Designing a minibinder against a Bacteroidota glyoxalase

Target, a glyoxalase from Bacteroidota: MITGLYETHIQVSDLKKSVEFYTQVLGLTLAHYDENRPIAFLWIGEDKKAMLGLWEQAENLQKRHFAFSCDKEFILNSAACFLNDHHLKPYNFLKNKSATPMVFSWMPALAIYFDDRDGNQLELISILEGDGQPELGIITYEEWLKLKR

Starting binder: GFLNMTKEEQKEFLIKEVPKYAYEYKYFLDENGYDSDLVDMDDFLDDVVNSDEAAEKLYNFFEEVKKKQ

This is the structural model for those sequences.
């Protein structure tokens, strides 16, 4: 039986710059680099449990979306500032001007988004405690605390 | 009804609907020629309420979504 997602990959325009970004800014660990194909693989979190592949393409990049599991307190208190300090643009699912992290009430989960240098849509997500309440929609964390049952 | 509201009242109403029907809102954008990955929600709703036709179209869309639930 399937026990989890082990690996996914994205296309990048400059492999060396993307490896630098994912390791030095996002804290992933380089697992394998093959300049001849060209590809790189990065460990996500604990060793050998999950991987992100970076495949270099010169043109016609297909943008993809995926989410990193992330600490709730970081998303809530630090992520927007961290992203801004690295010249990345945080946004939420509604794409409103507040750009505050938002709660998917049905999961429930807290999330915030940003794009890498090639336009791949990255997400930081943390599962929240309690039962999902899909009727609340996609709301702020403050609203979630007030409205959840 | 909705068309009797001021532009400010219409925007305030729609701002409250989008979070409740966020996936349907993104579907509406895509089906009406917008790119839901790029459109800023606040700017879109400002533009929508400046056109009675556009504002009513979005309102009616949300009303139809509610009937299916």
């Amino acid at each position: 039986m399937i026990t989890g997602l082990y690996e996914t990959h994205i296309q990048v325009s400059d492999l060396k710059k993307s490896v630098e970004f994912y390791t030095q800014v996002l804290g992933l660990t380089l697992a394998h680099y093959d300049e001849n194909r060209p590809i790189a693989f990065l460990w996500i979190g604990e060793d050998k449990k999950a991987m992100l592949g970076l495949w270099e393409q010169a043109e016609n990049l297909q943008k993809r979306h995926f989410a990193f599991s992330c600490d709730k307190e970081f998303i809530l208190n630090s992520a927007a500032c961290f992203l801004n300090d690295h010249h990345l643009k945080p946004y939420n699912f509604l794409k409103n001007k507040s750009a505050t992290p938002m709660v998917f009430s049905w999961m429930p989960a807290l999330a915030i988004y940003f794009d890498d240098r090639d336009g791949n849509q990255l997400e930081l997500i943390s599962i929240l405690e309690g039962d999902g309440q899909p009727e609340l929609g996609i709301i702020t964390y403050e609203e979630w605390l007030k409205l959840k049952r | 009804g909705f068309l009797n509201m001021t532009k400010e009242e219409q925007k305030e109403f729609l701002i409250k609907e989008v979070p409740k029907y966020a996936y349907e809102y993104k579907y509406f954008l895509d089906e009406n020629g917008y790119d839901s990955d790029l459109v800023d929600m606040d700017d879109f709703l400002d533009d929508v309420v400046n056109s009675d036709e556009a504002a009513e179209k979005l309102y009616n869309f949300f009303e139809e979504v509610k009937k299916k639930q």

All structures and binding changes described here are computed predictions, not measurements.

1. What do the binder swaps p.Val18Ala + p.Asp43Asn, in helices 1 and 3, do? Result: The variant is predicted to bind far worse than the start, which remains the parent sequence. Binder Val18 only grazes target Leu94, but Asp43 forms a salt bridge with target Lys97 that neutral asparagine cannot keep. No reliable bound arrangement emerges, so blaming the lost charge is an inference.

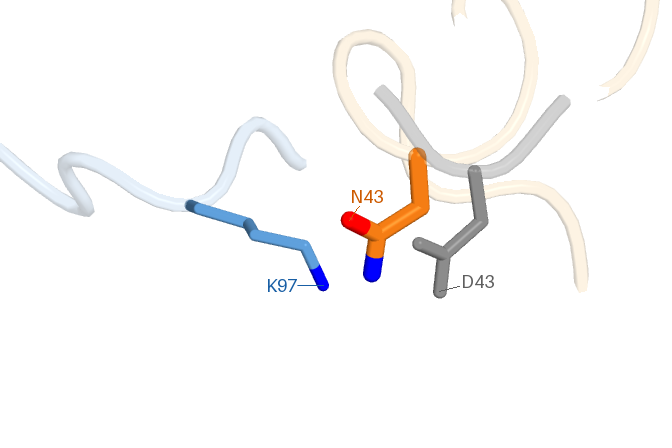
Binder p.Asp43Asn laid onto the parent's pose near target Lys97, with the old side chain gray, the new one orange and the target blue. The close-ups each come from a single predicted structure, whose polar contacts are dashed; the text follows the consensus of the predictions, so the two can differ.

2. How does p.Tyr23Phe + p.Asp37Gln + p.Met41Glu fare? Result: It scores far below the parent sequence and cannot be placed with confidence. Binder Tyr23, in helix 2, loses the hydroxyl available for its hydrogen bond to target Trp106. Binder Met41, which rests against target Leu94 and Asn96, becomes charged, while the loop loses an acid. Any of these could contribute.

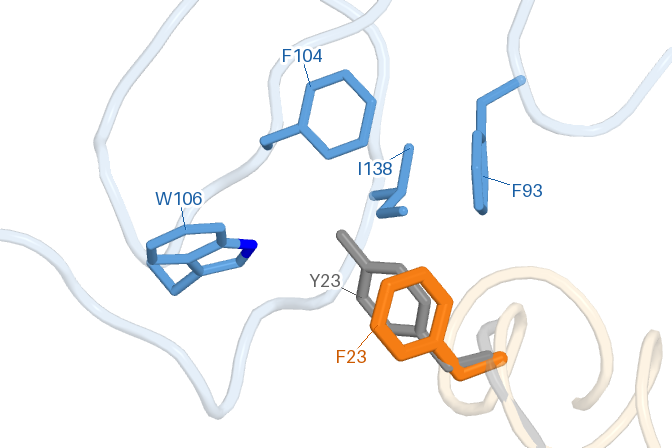
Binder p.Tyr23Phe laid onto the parent's pose among target Phe93, Phe104, Trp106 and Ile138.

3. What about p.Ala22Ser + p.Tyr23Asn + p.Asp40Trp? Result: This step is expected to reduce affinity greatly, and its binding geometry is uncertain. In the parent, Ala22 and Tyr23 cover target Phe93 and Ile138, a nonpolar patch that probably suits polar replacements poorly. Tryptophan also cannot reproduce the salt bridge from binder Asp40 to target Lys97.

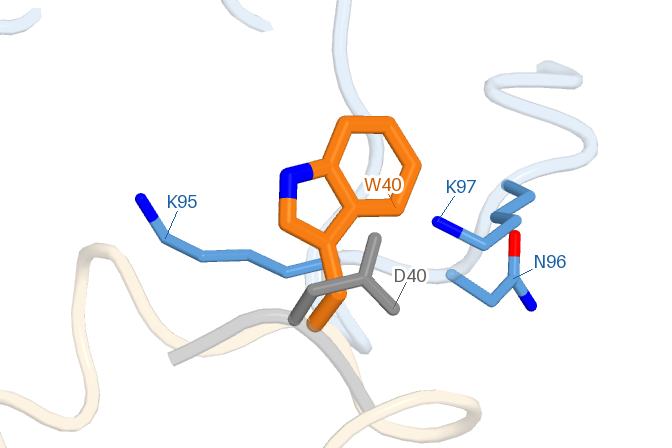
Binder p.Asp40Trp laid onto the parent's pose beside target Lys95, Asn96 and Lys97.

4. What if only the loop changes, with p.Val39Gln + p.Asp40Thr? Result: The design is predicted to bind far worse, with no dependable complex. Binder Val39 merely brushes target Lys95, whereas Asp40 pairs with target Lys97. Removing that acid is a plausible cause, though the swaps are not separated.

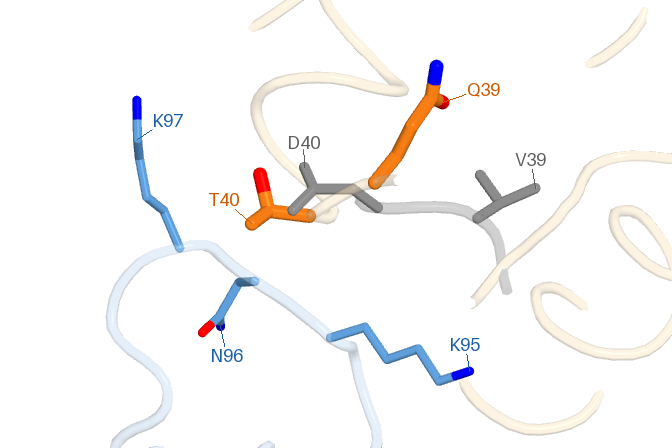
Binder p.Val39Gln + p.Asp40Thr beside target Lys95, Asn96 and Lys97.

5. Where does p.Ala22Phe + p.Ser36Ala + p.Asp43Glu land? Result: It scores far below the parent sequence, and its placement is unresolved. A ring at binder position 22 may crowd target Phe93 and Ile138. Glutamate keeps the charge facing target Lys97 but alters its reach, while binder Ser36 has little contact to lose.

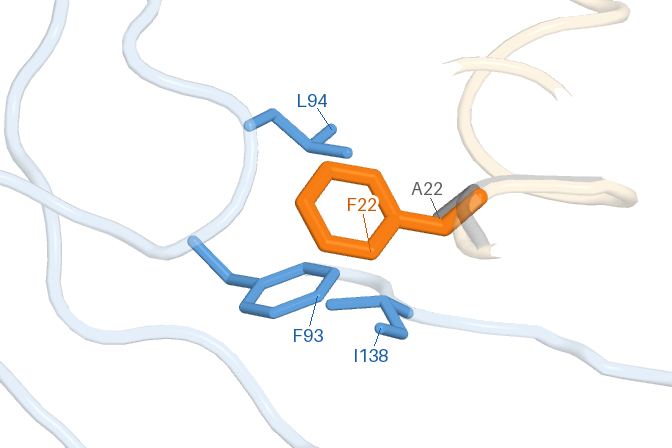
Binder p.Ala22Phe laid onto the parent's pose near target Phe93, Leu94 and Ile138.

6. What follows from the loop swaps p.Asp37Glu + p.Leu38Asp? Result: The pair is expected to enhance affinity and enters the parent sequence. Binder Glu37 keeps its backbone hydrogen bond to target Lys95 and adds a hydrogen bond to target Gln121, perhaps through its greater length. Binder Asp38, like the leucine, hardly meets Lys95, although extra negative charge near a lysine may help.

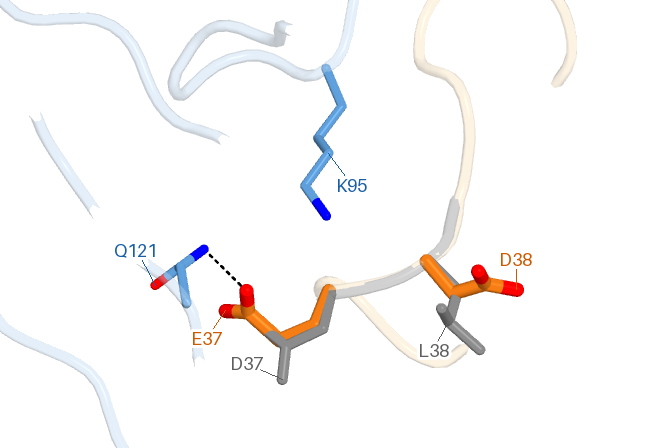
Binder p.Asp37Glu + p.Leu38Asp with target Lys95 and Gln121.

7. How does the binder respond to p.Ala22Val + p.Asp38Tyr? Result: It is predicted to bind far worse, with no trustworthy placement. Branched valine may not fit where alanine meets target Phe93 and Ile138, and tyrosine removes the loop's newly added charge.

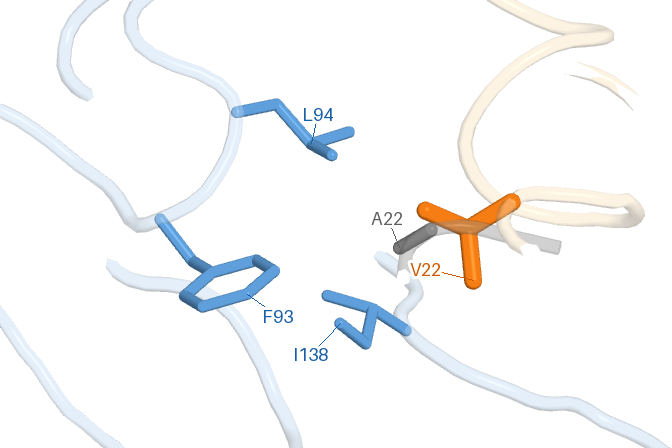
Binder p.Ala22Val near target Phe93, Leu94 and Ile138.

8. What happens with p.Glu37Asp + p.Ala55Val? Result: The variant scores far below the parent sequence and yields no convincing complex. Shortening binder Glu37 may cost the bond to target Gln121, yet the starting design docks with aspartate there. Binder Ala55, in helix 4, has no lasting target contact, so the contacts do not explain a drop this large.

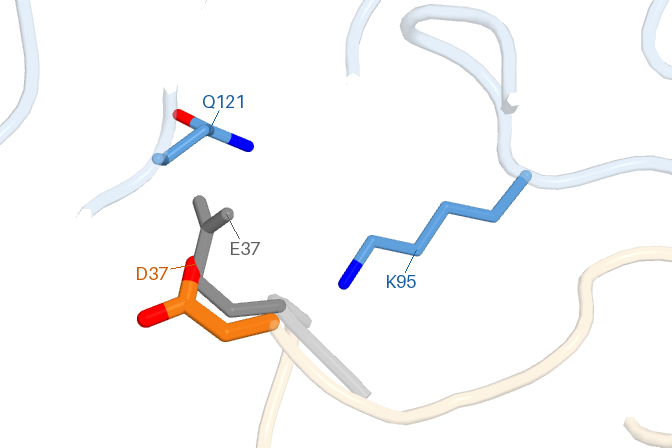
Binder p.Glu37Asp with target Lys95 and Gln121.

9. And p.Ala22Ile + p.Asp40Ala? Result: This step is expected to reduce affinity sharply, leaving the binder's position uncertain. It adds bulk facing target Phe93 and Ile138 and removes an acid paired with target Lys97. Either change could be responsible.

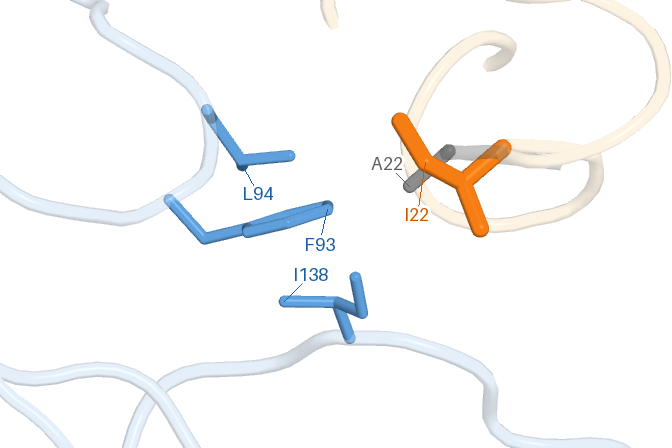
Binder p.Ala22Ile near target Phe93, Leu94 and Ile138.

10. What comes of p.Glu37Trp + p.Asp42Gly, in the loop and helix 3? Result: The design is predicted to bind worse. Binder Trp37 lies against target Tyr91, Phe93, Tyr113 and Gln121, but Gly42 gives up aspartate's packing and hydrogen bond with target Lys97. Binder Asp40 trades its salt bridge for a bond to that lysine's backbone, while binder Tyr23 and Met41 lose packing with target Ile138 and Leu94, respectively. The new aromatic contacts apparently cannot repay these losses.

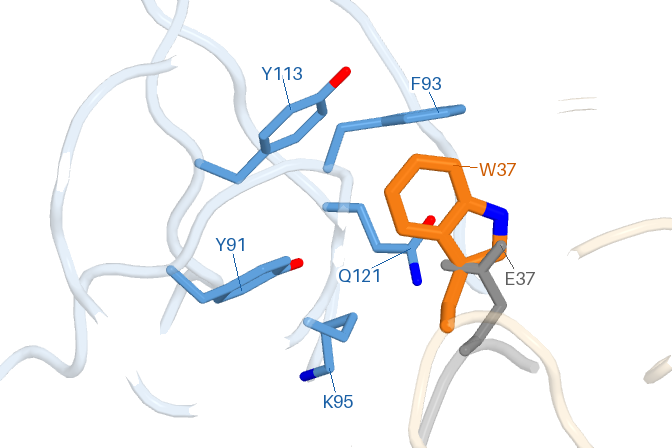
Binder p.Glu37Trp among target Tyr91, Phe93, Lys95, Tyr113 and Gln121.

11. How does p.Asp38Glu + p.Asp42Asn compare? Result: It scores below the parent sequence. Binder residue 38 still only skims target Lys95, and Asn42 bonds to the backbone of target Asn96 instead of Lys97. Binder Tyr23, Asp40 and Met41 change just as in the previous step, suggesting that Asp42 helps align the wider interface.

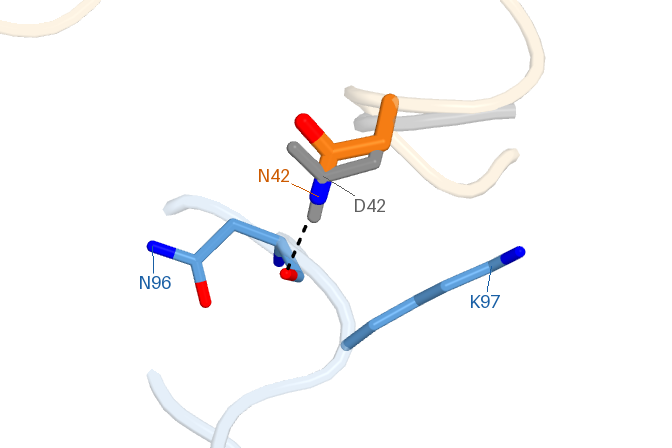
Binder p.Asp42Asn beside target Asn96 and Lys97.

12. What does p.Pro19Met + p.Glu37Asp, in helix 1 and the loop, bring? Result: The variant is predicted to bind better and becomes the parent sequence. Binder Met19 keeps the main-chain hydrogen bond with target Ile138 and leans on target Ile139 instead of Leu94. Binder Tyr23 now packs against target Trp106 rather than hydrogen bonding to it, and leaves target Phe104 and Ile138. The bond to target Gln121 disappears, so it seems dispensable. These mixed changes do not clearly explain the gain.

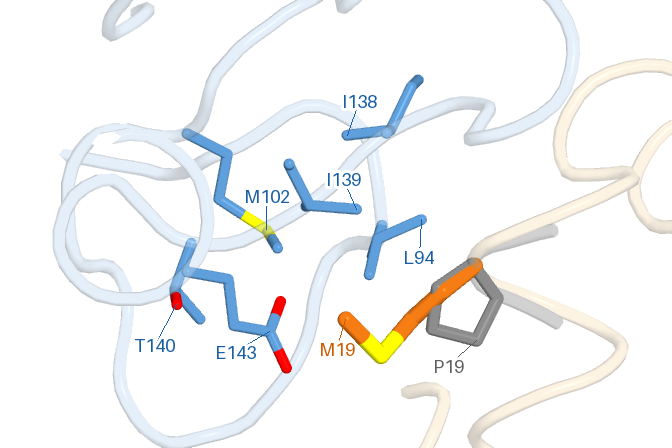
Binder p.Pro19Met near target Leu94, Ile138 and Ile139.

13. What is the effect of p.Met19Ser + p.Ser36Asp + p.Val49Ile? Result: The set is expected to enhance affinity, and all three swaps are carried forward. Binder Ser19 keeps the main-chain bond and adds another to the backbone of target Ile138. Binder Asp36 engages target Lys95 through packing, a backbone hydrogen bond and a salt bridge, while Asp37 exchanges its backbone bond for a salt bridge to the same lysine. Binder Tyr23 regains target Phe104 and its hydrogen bond to Trp106. Since binder Ile49 makes no steady contact, the new polar interactions are the likelier explanation.

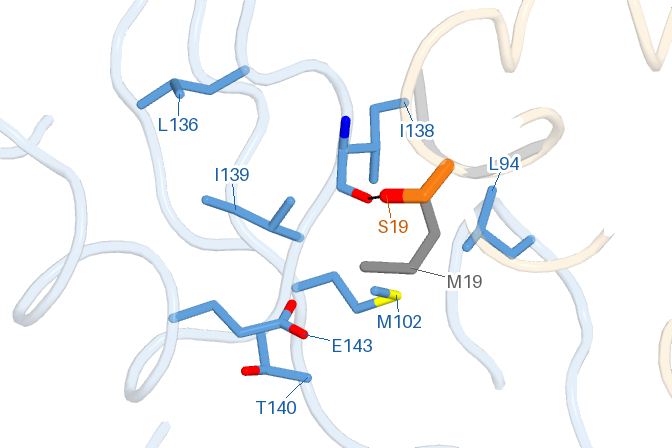
Binder p.Met19Ser near target Leu94, Leu136, Ile138 and Ile139.

14. Where does p.Asp36Tyr + p.Asp40Gln leave the design? Result: It scores far below the parent sequence. Both new side chains still touch their target lysines, Lys95 and Lys97, but neither forms a salt bridge. Binder Tyr36 packs against target Phe93 and bonds to its backbone, contacts that binder Lys26 loses. Packing seems a poor substitute for charge in this loop.

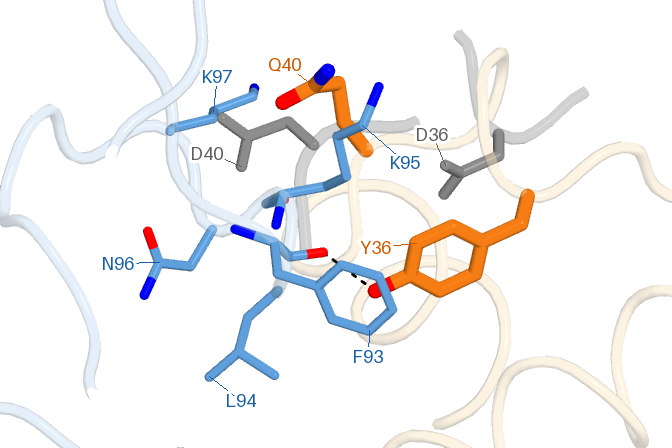
Binder p.Asp36Tyr + p.Asp40Gln with target Phe93, Lys95 and Lys97.

15. What about two leucines in helix 1, p.Ser19Leu + p.Lys20Leu? Result: The binder is predicted to bind far worse and has no reliable docked position. Leucine lacks serine's hydroxyl, but nonpolar proline and methionine are tolerated at position 19, so its branched shape may matter more. Binder Lys20 only brushes target Glu135 and Gly137, though its charge might contribute.

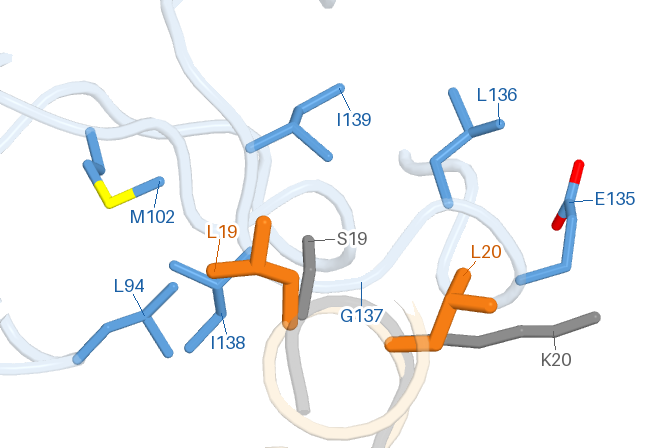
Binder p.Ser19Leu + p.Lys20Leu laid onto the parent's pose near target Glu135, Gly137 and Ile138.

16. How does p.Lys26Gln + p.Asp30Glu, within helix 2, turn out? Result: It is expected to reduce affinity greatly. Binder Gln26 still rests on target Phe93 but lacks lysine's hydrogen bond to its backbone, and binder Asp36 loses its packing with target Lys95. Binder position 30 has no persistent contact either way, which points tentatively to the lysine.

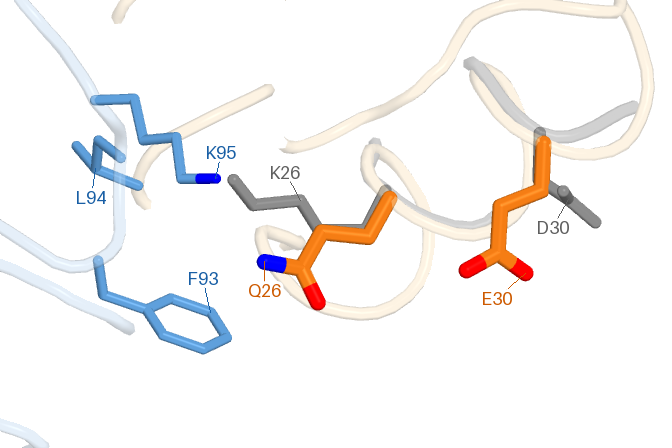
Binder p.Lys26Gln + p.Asp30Glu with target Phe93, Leu94 and Lys95.

17. What do we get from p.Lys26Met + p.Asp42Tyr? Result: This variant scores far below the parent sequence. Methionine preserves packing with target Phe93 but cannot donate the hydrogen bond, and binder Tyr42 lets go of target Lys97. Binder Tyr23 also loses its packing with target Phe104 and its bond to Trp106. New contacts from binder Val18 and Asp40 apparently fail to compensate.

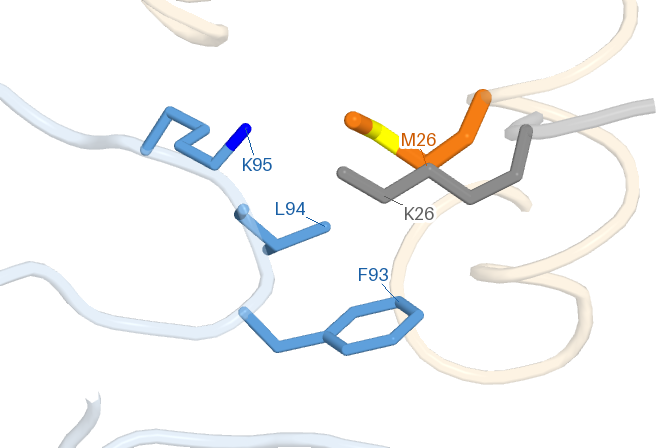
Binder p.Lys26Met near target Phe93, Leu94 and Lys95.

18. How does p.Ser19Thr + p.Lys26Ser + p.Asp36Asn perform? Result: It is predicted to bind far worse, with no credible complex. Serine is probably too short to reach the backbone of target Phe93, asparagine cannot form a salt bridge with target Lys95, and threonine adds a branch near target Ile138. Their separate effects are unknown.

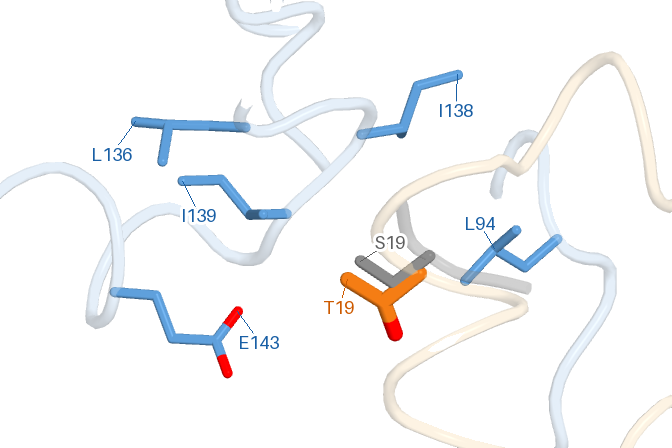
Binder p.Ser19Thr near target Leu94, Ile138 and Ile139.

The best design comes from step 13 and is predicted to bind far better than the start, from which it differs by p.Pro19Ser + p.Ser36Asp + p.Leu38Asp + p.Val49Ile.

Final binder: GFLNMTKEEQKEFLIKEVSKYAYEYKYFLDENGYDDDDVDMDDFLDDVINSDEAAEKLYNFFEEVKKKQ

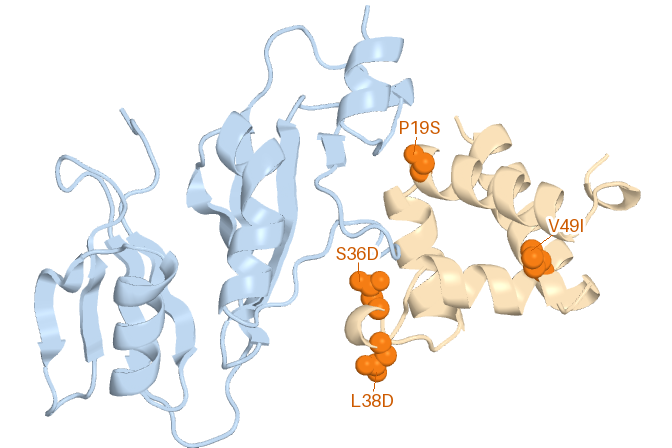
The whole final complex, with the target pale blue, the binder pale orange and side chains that differ from the start as orange spheres.

What, then, does this target want from a binder? Every step combines swaps, so preferences at single positions are inferred. Around target Phe93 and Ile138, the predictions favor a small Ala22, an aromatic Tyr23 that also bonds to target Trp106, and hydrogen bond donors that reach the target's backbone: short Ser19 for Ile138 and long Lys26 for Phe93. They also favor acids facing the target's lysines, with binder Asp36 and Asp37 at Lys95, and binder Asp40, Asp42 and Asp43 at Lys97. Between these groups, nonpolar binder Met41 lies against target Leu94 and Asn96.

The predictions disfavor adding bulk at binder position 22, replacing Lys26, or exchanging the acids at 36, 40 and 42 for neutral side chains, even when an aromatic ring in the loop offers extra packing.